Designing a Minibinder for a Cytophagales Response Regulator

The target is a two-component system response regulator protein from Cytophagales.

Target sequence: MKEVLKDYSTKSNGNNNGKRTLQKENKLLVKDALFVRNKGNLVKVKFKDIMWMKGDGNYTTLVTRDSVYSLRNILKEFESVLPEEEFIRIHKSYIVRIEEILTINPKELTVGKDSVPVGRTYYQNLINGINKLGSGGGE

Starting binder sequence: DSFLADPERRARFEEWDREPSEINRAFDALAAALGPLSPEQQAELNRRQDEAHEALLEKYFGGDQ

Predicted complex (target, then binder):
Amino acid sequence: MKEVLKDYSTKSNGNNNGKRTLQKENKLLVKDALFVRNKGNLVKVKFKDIMWMKGDGNYTTLVTRDSVYSLRNILKEFESVLPEEEFIRIHKSYIVRIEEILTINPKELTVGKDSVPVGRTYYQNLINGINKLGSGGGE
Amino acid sequence: DSFLADPERRARFEEWDREPSEINRAFDALAAALGPLSPEQQAELNRRQDEAHEALLEKYFGGDQ
């Protein structure tokens, strides 16, 4: 077993493209949805159908118009891939779809008919991210 | 409206809501009791934890999905 092992391996030095290609392909295929793992399948879930989600350790419960999914992802992972103009984290454990918010107060908000808690440290960012009337005058 | 807008589903979801944390704690305790795990052992434990969460959803929402 000699050091004569590399004659044929060193000539093909241009073979490092594989690591890059997979990442680019994933970014280009679907822009308005997530694929989530459910019962051995990857299921397409459009952003417009996601109402809210709740984190619980390494698992996130995703509530949509049609179903509920349990996913092995921390909430921060969703925050990093969801469009920030469509979704907002409003609690250490909750992200909601902004368009679906109906009411807000410092302790909770409603998303459709669902009540979701608002975290104390998240409230100001939430309020700054919406159009509102009557408060801009320094009252 | 969300999947949970239906009052019956929301009531079941509220019962469900306490259980994912309990599953997670049980698996954390099991992992701690077993000591250091190989990557393969950790993957198996993760698969079982995934299955427990999926079974929980099936228990509460299986008739609706």

The starting binder lays two helices and an N-terminal loop against the target's strands and their connecting loops. The binder's loop lies near target Met51, Val63 to Val68 and Lys113. Helix 1 runs past target Trp52, Lys54, Asp56 and Thr61, while helix 2 meets target Lys39, Tyr59 and Val68 to Arg72.

All structures and binding effects here are computed, and none has been tested by experiment. Each mutant is made from the incumbent, the best design so far, and compared with it. Residues are the binder's unless marked as the target's.

1. W16H changes Trp16 in helix 1, which rests against target Thr61. Can this mutant out-bind the incumbent?

Prediction: Yes, it can, and it becomes the incumbent. His16 has no lasting contact with the target, but Asn24 gains a hydrogen bond to target Asp56. The smaller ring may let the helix settle more comfortably.

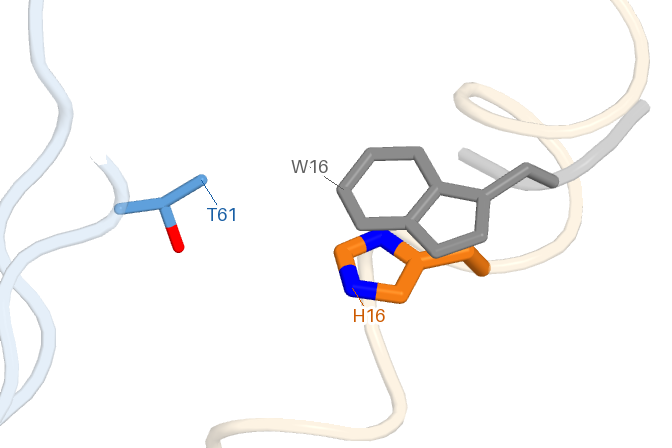
W16H beside target Thr61, with the old side chain in gray, the new one in orange and the target in blue. Dashes in these pictures mark polar contacts in a single prediction; only those that persist from model to model count as bonds in the text.

2. D1Q changes Asp1, which lies against target Lys113 and forms a salt bridge with it. What is the expected binding outcome?

Prediction: Binding is probably unchanged, and the incumbent stays. Gln1 only grazes target Met51, Arg65 and Lys113, and Ala5 loses its contact with that lysine. A salt bridge at a chain end, where motion and water compete with it, may be worth little.

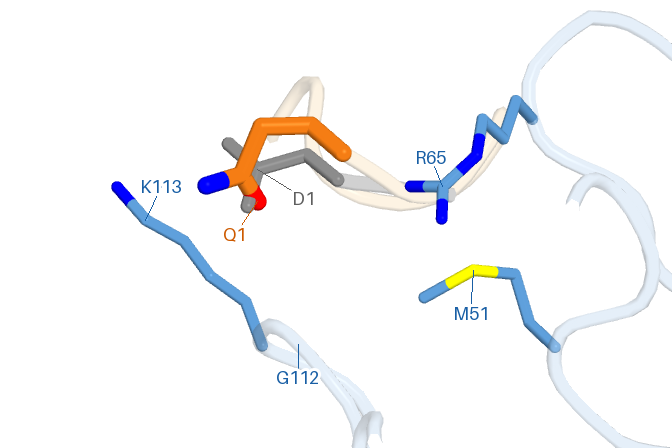
D1Q with target Met51, Arg65, Gly112 and Lys113.

3. E22R reverses the charge of Glu22, a helix 1 residue with no stable target contact. Does this weaken or strengthen the association?

Prediction: It strengthens it, and the change is carried forward with W16H. Arg22 makes no stable contact either. Pro20 now rests on target Asp56, while hydrogen bonds disappear from Ser21 and Asn24 to that aspartate and from Glu54 to the backbone of target Lys39. These contacts do not explain the gain, though easing the binder's excess negative charge might contribute.

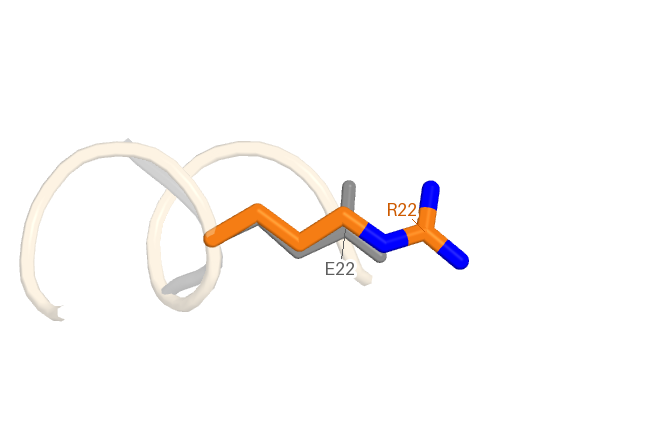
E22R, with no target residue near enough to be drawn.

4. F3K changes Phe3 in the N-terminal loop, which makes backbone hydrogen bonds with target Thr64 and Arg65 and lies against target Asp66, Ser67 and Val68. How does this mutant fare against the incumbent?

Prediction: It fares far worse and is dropped. Lys3 finds no steady partner and the binder shifts, separating Asp1 from target Lys113 and Ser2 from target Met51. New contacts, including a salt bridge from Arg9 to target Asp114, do not compensate. The phenyl ring probably anchors the loop in a way that a flexible, charged chain cannot.

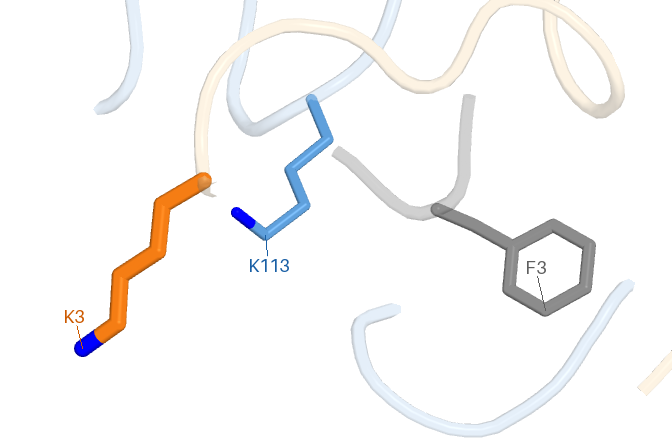
F3K with target Lys113, the old binder laid onto the new pose.

5. N24Y changes Asn24 in helix 1, which hydrogen-bonds to the backbone of target Asp56. Does this hurt binding?

Prediction: Yes, it hurts badly, so Asn24 stays. Tyr24 leans on target Asn58 in place of the old bond, and Ser21 also loses its hydrogen bond to target Asp56. A bulky ring seems poorly suited to this polar turn of the target, where a short amide fits.

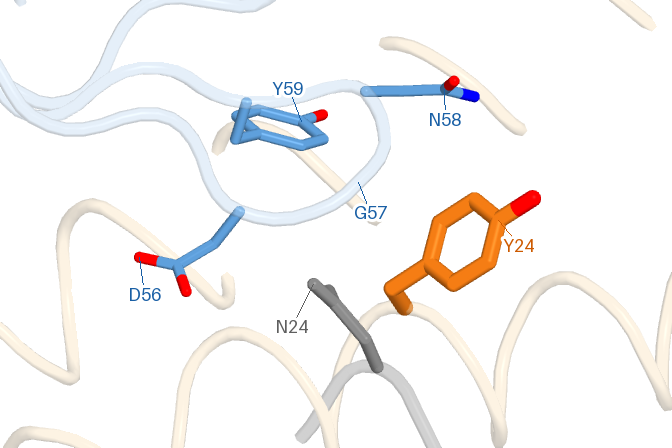
N24Y with target Asp56, Gly57, Asn58 and Tyr59.

6. D1Q is tried again, now with Arg22 present and Asp1 still paired with target Lys113. Can this mutant out-bind the incumbent?

Prediction: No, it ties and is not kept. Gln1 again just brushes target Met51, Arg65 and Lys113. A tie in two backgrounds supports the idea that the terminal charge contributes little.

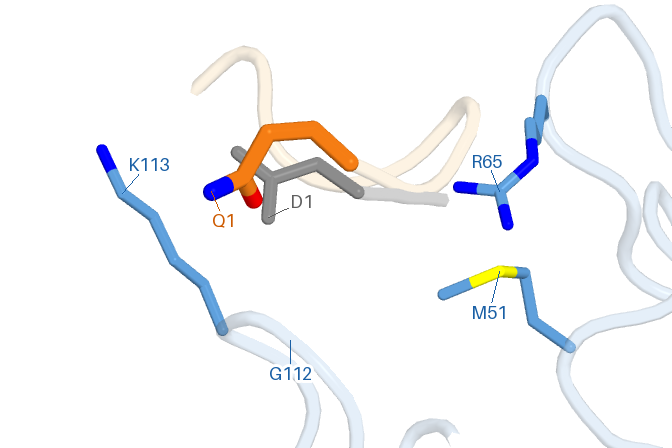
D1Q in the Arg22 background, with target Met51, Arg65, Gly112 and Lys113.

7. D17Q changes Asp17 in helix 1, the salt-bridge partner of target Lys54. What is the expected binding outcome?

Prediction: Binding is probably diminished, and Asp17 is retained. Neutral Gln17 hardly reaches the lysine, so the lost charge pairing is the likely cause. Unlike the pair at position 1, this one links a helix to a target strand, which may hold both partners in place.

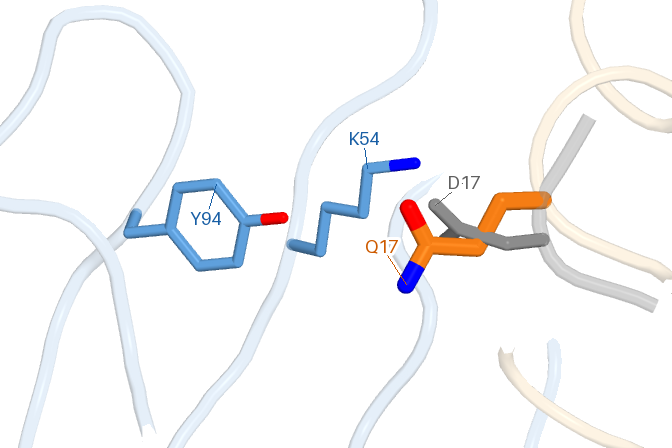
D17Q with target Lys54 and Tyr94.

8. L57V shortens Leu57 in helix 2, which covers target Val68, Tyr69 and Ser70. Does this weaken or strengthen the association?

Prediction: It does neither, and the incumbent stands. Of those three residues, Val57 reaches only target Ser70, and Phe13 loses touch with target Thr61. However, Phe61 now meets target Val68, so a hydrophobic neighbor may cover what the shorter side chain leaves open.

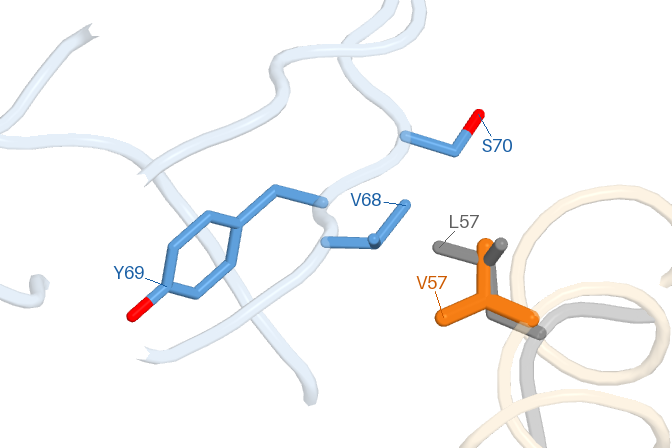
L57V with target Val68, Tyr69 and Ser70.

9. R10F changes Arg10 in helix 1, which only skims target Lys113. How does this mutant compare with the incumbent?

Prediction: It fares much worse and is discarded. Phe10 presses against target Asp114. A nonpolar ring there may shield the carboxylate from water without offering it a partner, whereas arginine supplies a complementary charge nearby.

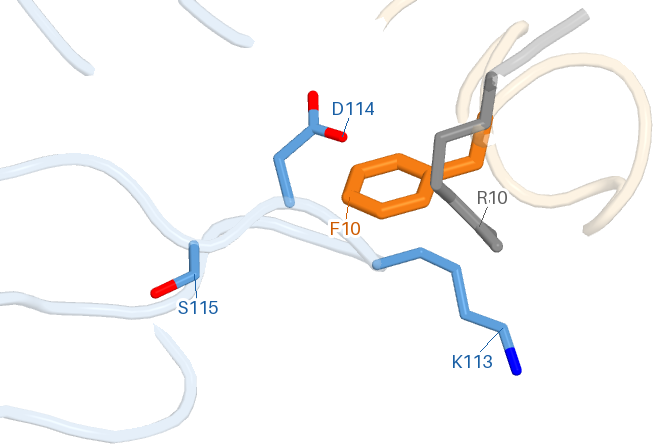
R10F with target Lys113, Asp114 and Ser115.

10. F3L puts an aliphatic side chain in place of Phe3, whose contacts span target Thr64 to Val68. Does this hurt binding?

Prediction: Yes, severely, and Phe3 remains. Leu3 touches target Asp66 and Ser67 but loses target Val68 and the backbone hydrogen bonds. As with lysine, the binder shifts, Asp1 and Ser2 lose contacts, and Phe61 meets target Val68. Hydrophobicity alone appears insufficient, so the ring's size and flat shape probably matter.

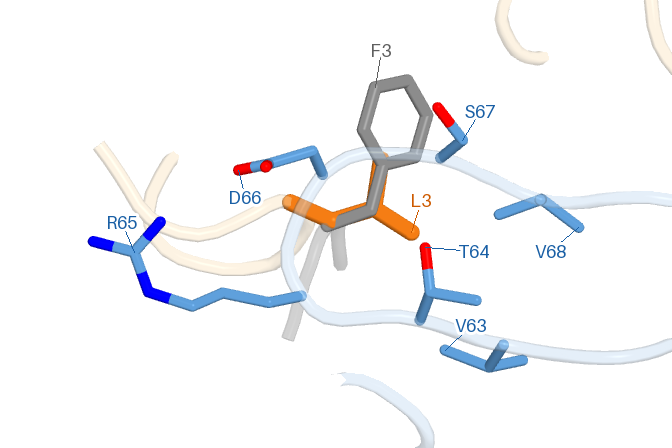
F3L with the target stretch from Val63 to Val68.

11. D50M changes Asp50 in helix 2, which sits against target Tyr59 and Arg72, hydrogen-bonding to the first and forming a salt bridge with the second. Can this mutant out-bind the incumbent?

Prediction: No, it falls short and is set aside. Met50 lies against target Tyr59 and Ser70 without those polar bonds. Helix 1 also rearranges its contacts with target Lys54 and Asp56, and Pro20 loses touch with the latter. In this background, the new packing apparently fails to repay what is lost.

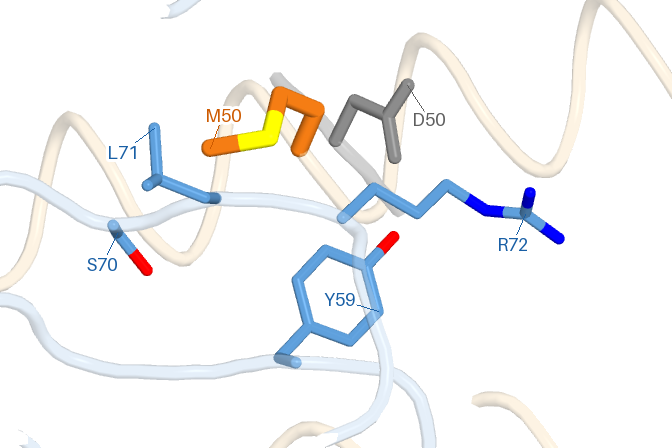
D50M with target Tyr59, Ser70, Leu71 and Arg72.

12. H53S changes His53 in helix 2, which rests on target Tyr59. What is the expected binding outcome?

Prediction: Binding is probably greatly diminished, so His53 stays. Ser53 scarcely reaches target Tyr59 and Ser70. At target Asp56, Asn24 gains a hydrogen bond while Pro20 loses contact. Serine is likely too small to replace the broad surface that histidine offers the tyrosine.

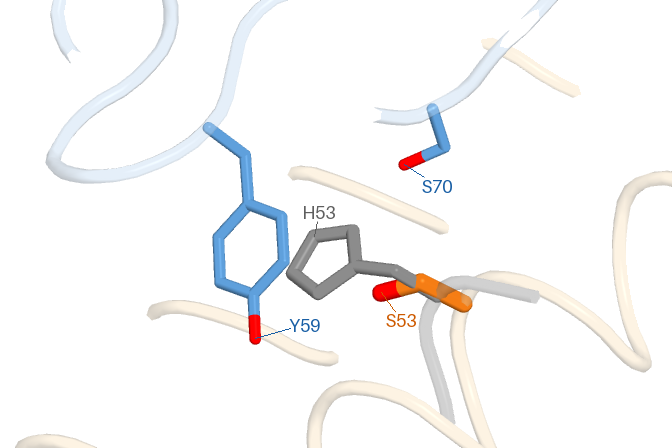
H53S with target Tyr59 and Ser70.

13. P20S changes Pro20 in helix 1, which lies against target Asp56. Does this weaken or strengthen the association?

Prediction: It strengthens it, and this mutant becomes the incumbent. Ser20 only grazes target Asp56, and the hydrogen bonds from Ser21 to that residue and from Asn24 to its backbone are lost. Yet Phe13 gains contact with target Val63 and Val68, and Asp17 sits closer against target Lys54. Removing a rigid proline may let the helix seat better on the strands.

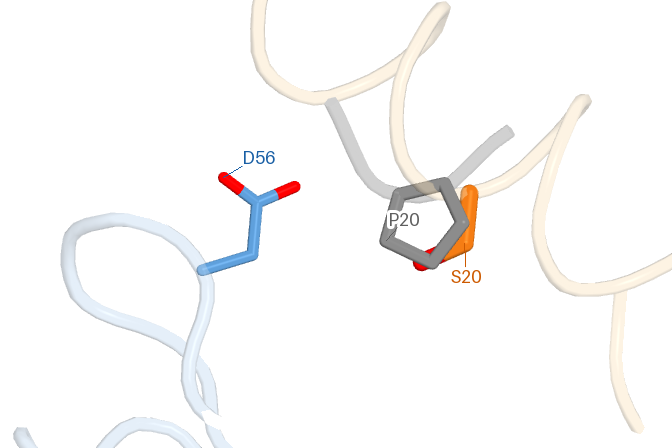
P20S with target Asp56.

14. D50M is repeated with Ser20 present. Asp50 still bonds to target Tyr59 and Arg72, but also lies near the like charge of target Glu3. How does the mutant fare against the incumbent?

Prediction: It fares about equally and is not adopted. Met50 again meets target Tyr59 and Ser70, and this time Asn46 gains a hydrogen bond to target Arg72. That bond and relief from repulsion may offset the lost polar contacts, suggesting that a change's cost depends on its surroundings.

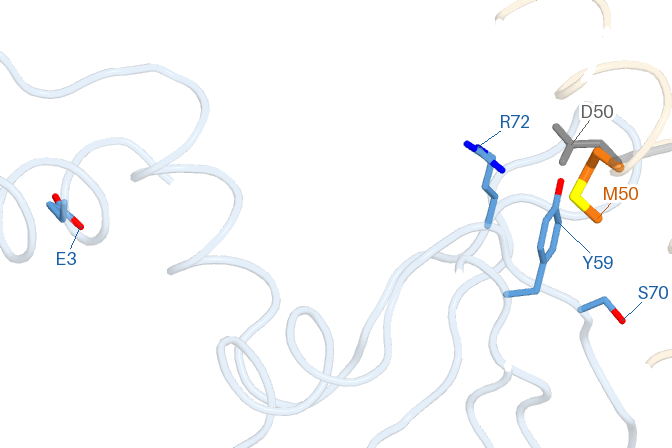
D50M in the Ser20 background, with target Glu3, Tyr59, Ser70 and Arg72.

15. D1L replaces Asp1, the partner of target Lys113, with a hydrophobic residue. Does this hurt binding?

Prediction: No, binding is essentially unchanged, and the incumbent holds. Leu1 gives up the salt bridge and rests on target Gly112. Since acid, amide and hydrocarbon all perform alike, this position seems to carry little of the interface.

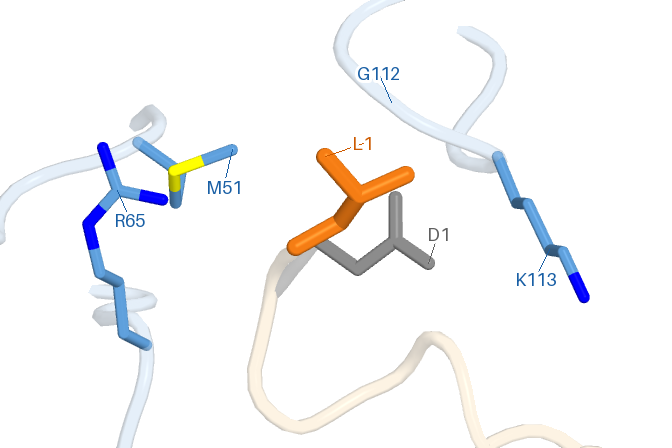
D1L with target Met51, Arg65, Gly112 and Lys113.

16. A5S adds a hydroxyl to Ala5, a loop residue touching target Lys113. Can this mutant out-bind the incumbent?

Prediction: No, it ties, and Ala5 is kept. Ser5 preserves the lysine contact, and Leu4 picks up a contact with target Trp52. The hydroxyl finds no hydrogen-bond partner on the target, so the two small residues probably do the same job.

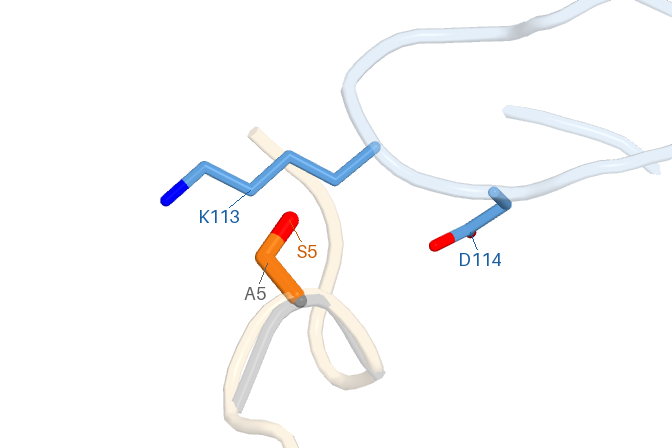
A5S with target Lys113 and Asp114.

17. E54M changes Glu54 in helix 2, which makes only glancing contact with target Lys39. What is the expected binding outcome?

Prediction: Binding is probably unchanged, and the change is not kept. Met54 lies against the lysine, but this added packing may merely balance the loss of a nearby opposite charge.

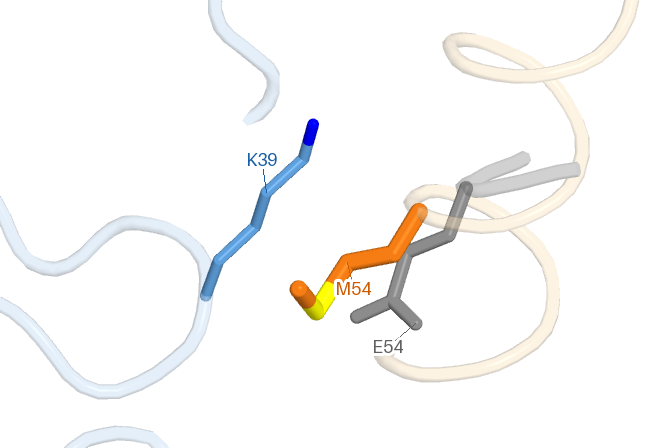
E54M with target Lys39.

The best design overall is mutant 13, which combines W16H, E22R and P20S. It is predicted to bind far better than the starting design, and its interface is modelled with confidence.

Final binder sequence: DSFLADPERRARFEEHDRESSRINRAFDALAAALGPLSPEQQAELNRRQDEAHEALLEKYFGGDQ

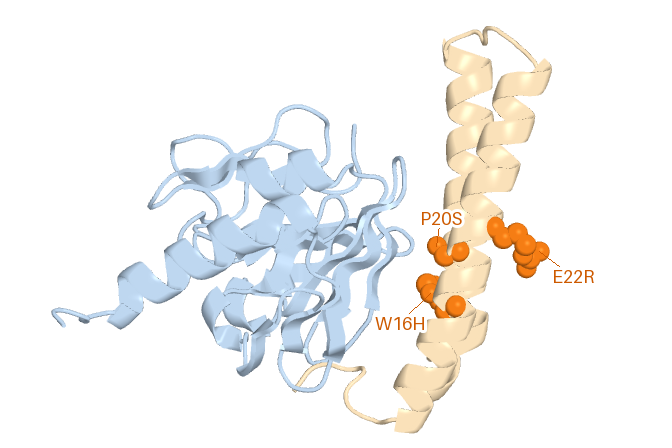
The final complex, with the target in pale blue, the binder in pale orange and the side chains that differ from the start as orange spheres.

Against this target, the predictions favor rings at two anchor points: Phe3 along target Thr64 to Val68, and His53 on target Tyr59. In the final model, Phe13 adds hydrophobic cover over target Trp52, Thr61, Val63 and Val68, although it was never varied. Leu57 covers the neighboring strand and can be shortened to valine.

Around these, the predictions favor complementary polar side chains: an acid at 17 for target Lys54, arginine at 10 for target Asp114, and a compact amide at 24 for target Asp56. Asp50 suits target Tyr59 and Arg72, though methionine matches it once Ser20 is present. Helix 1 does better with His16, Ser20 and Arg22, which seem to act indirectly, while positions 1, 5 and 54 tolerate the changes tried.

The predictions argue against replacing the ring at 3 with lysine or leucine, shrinking 53 to serine, neutralizing 17, or placing bulky aromatics at 10 and 24 beside the target's aspartates.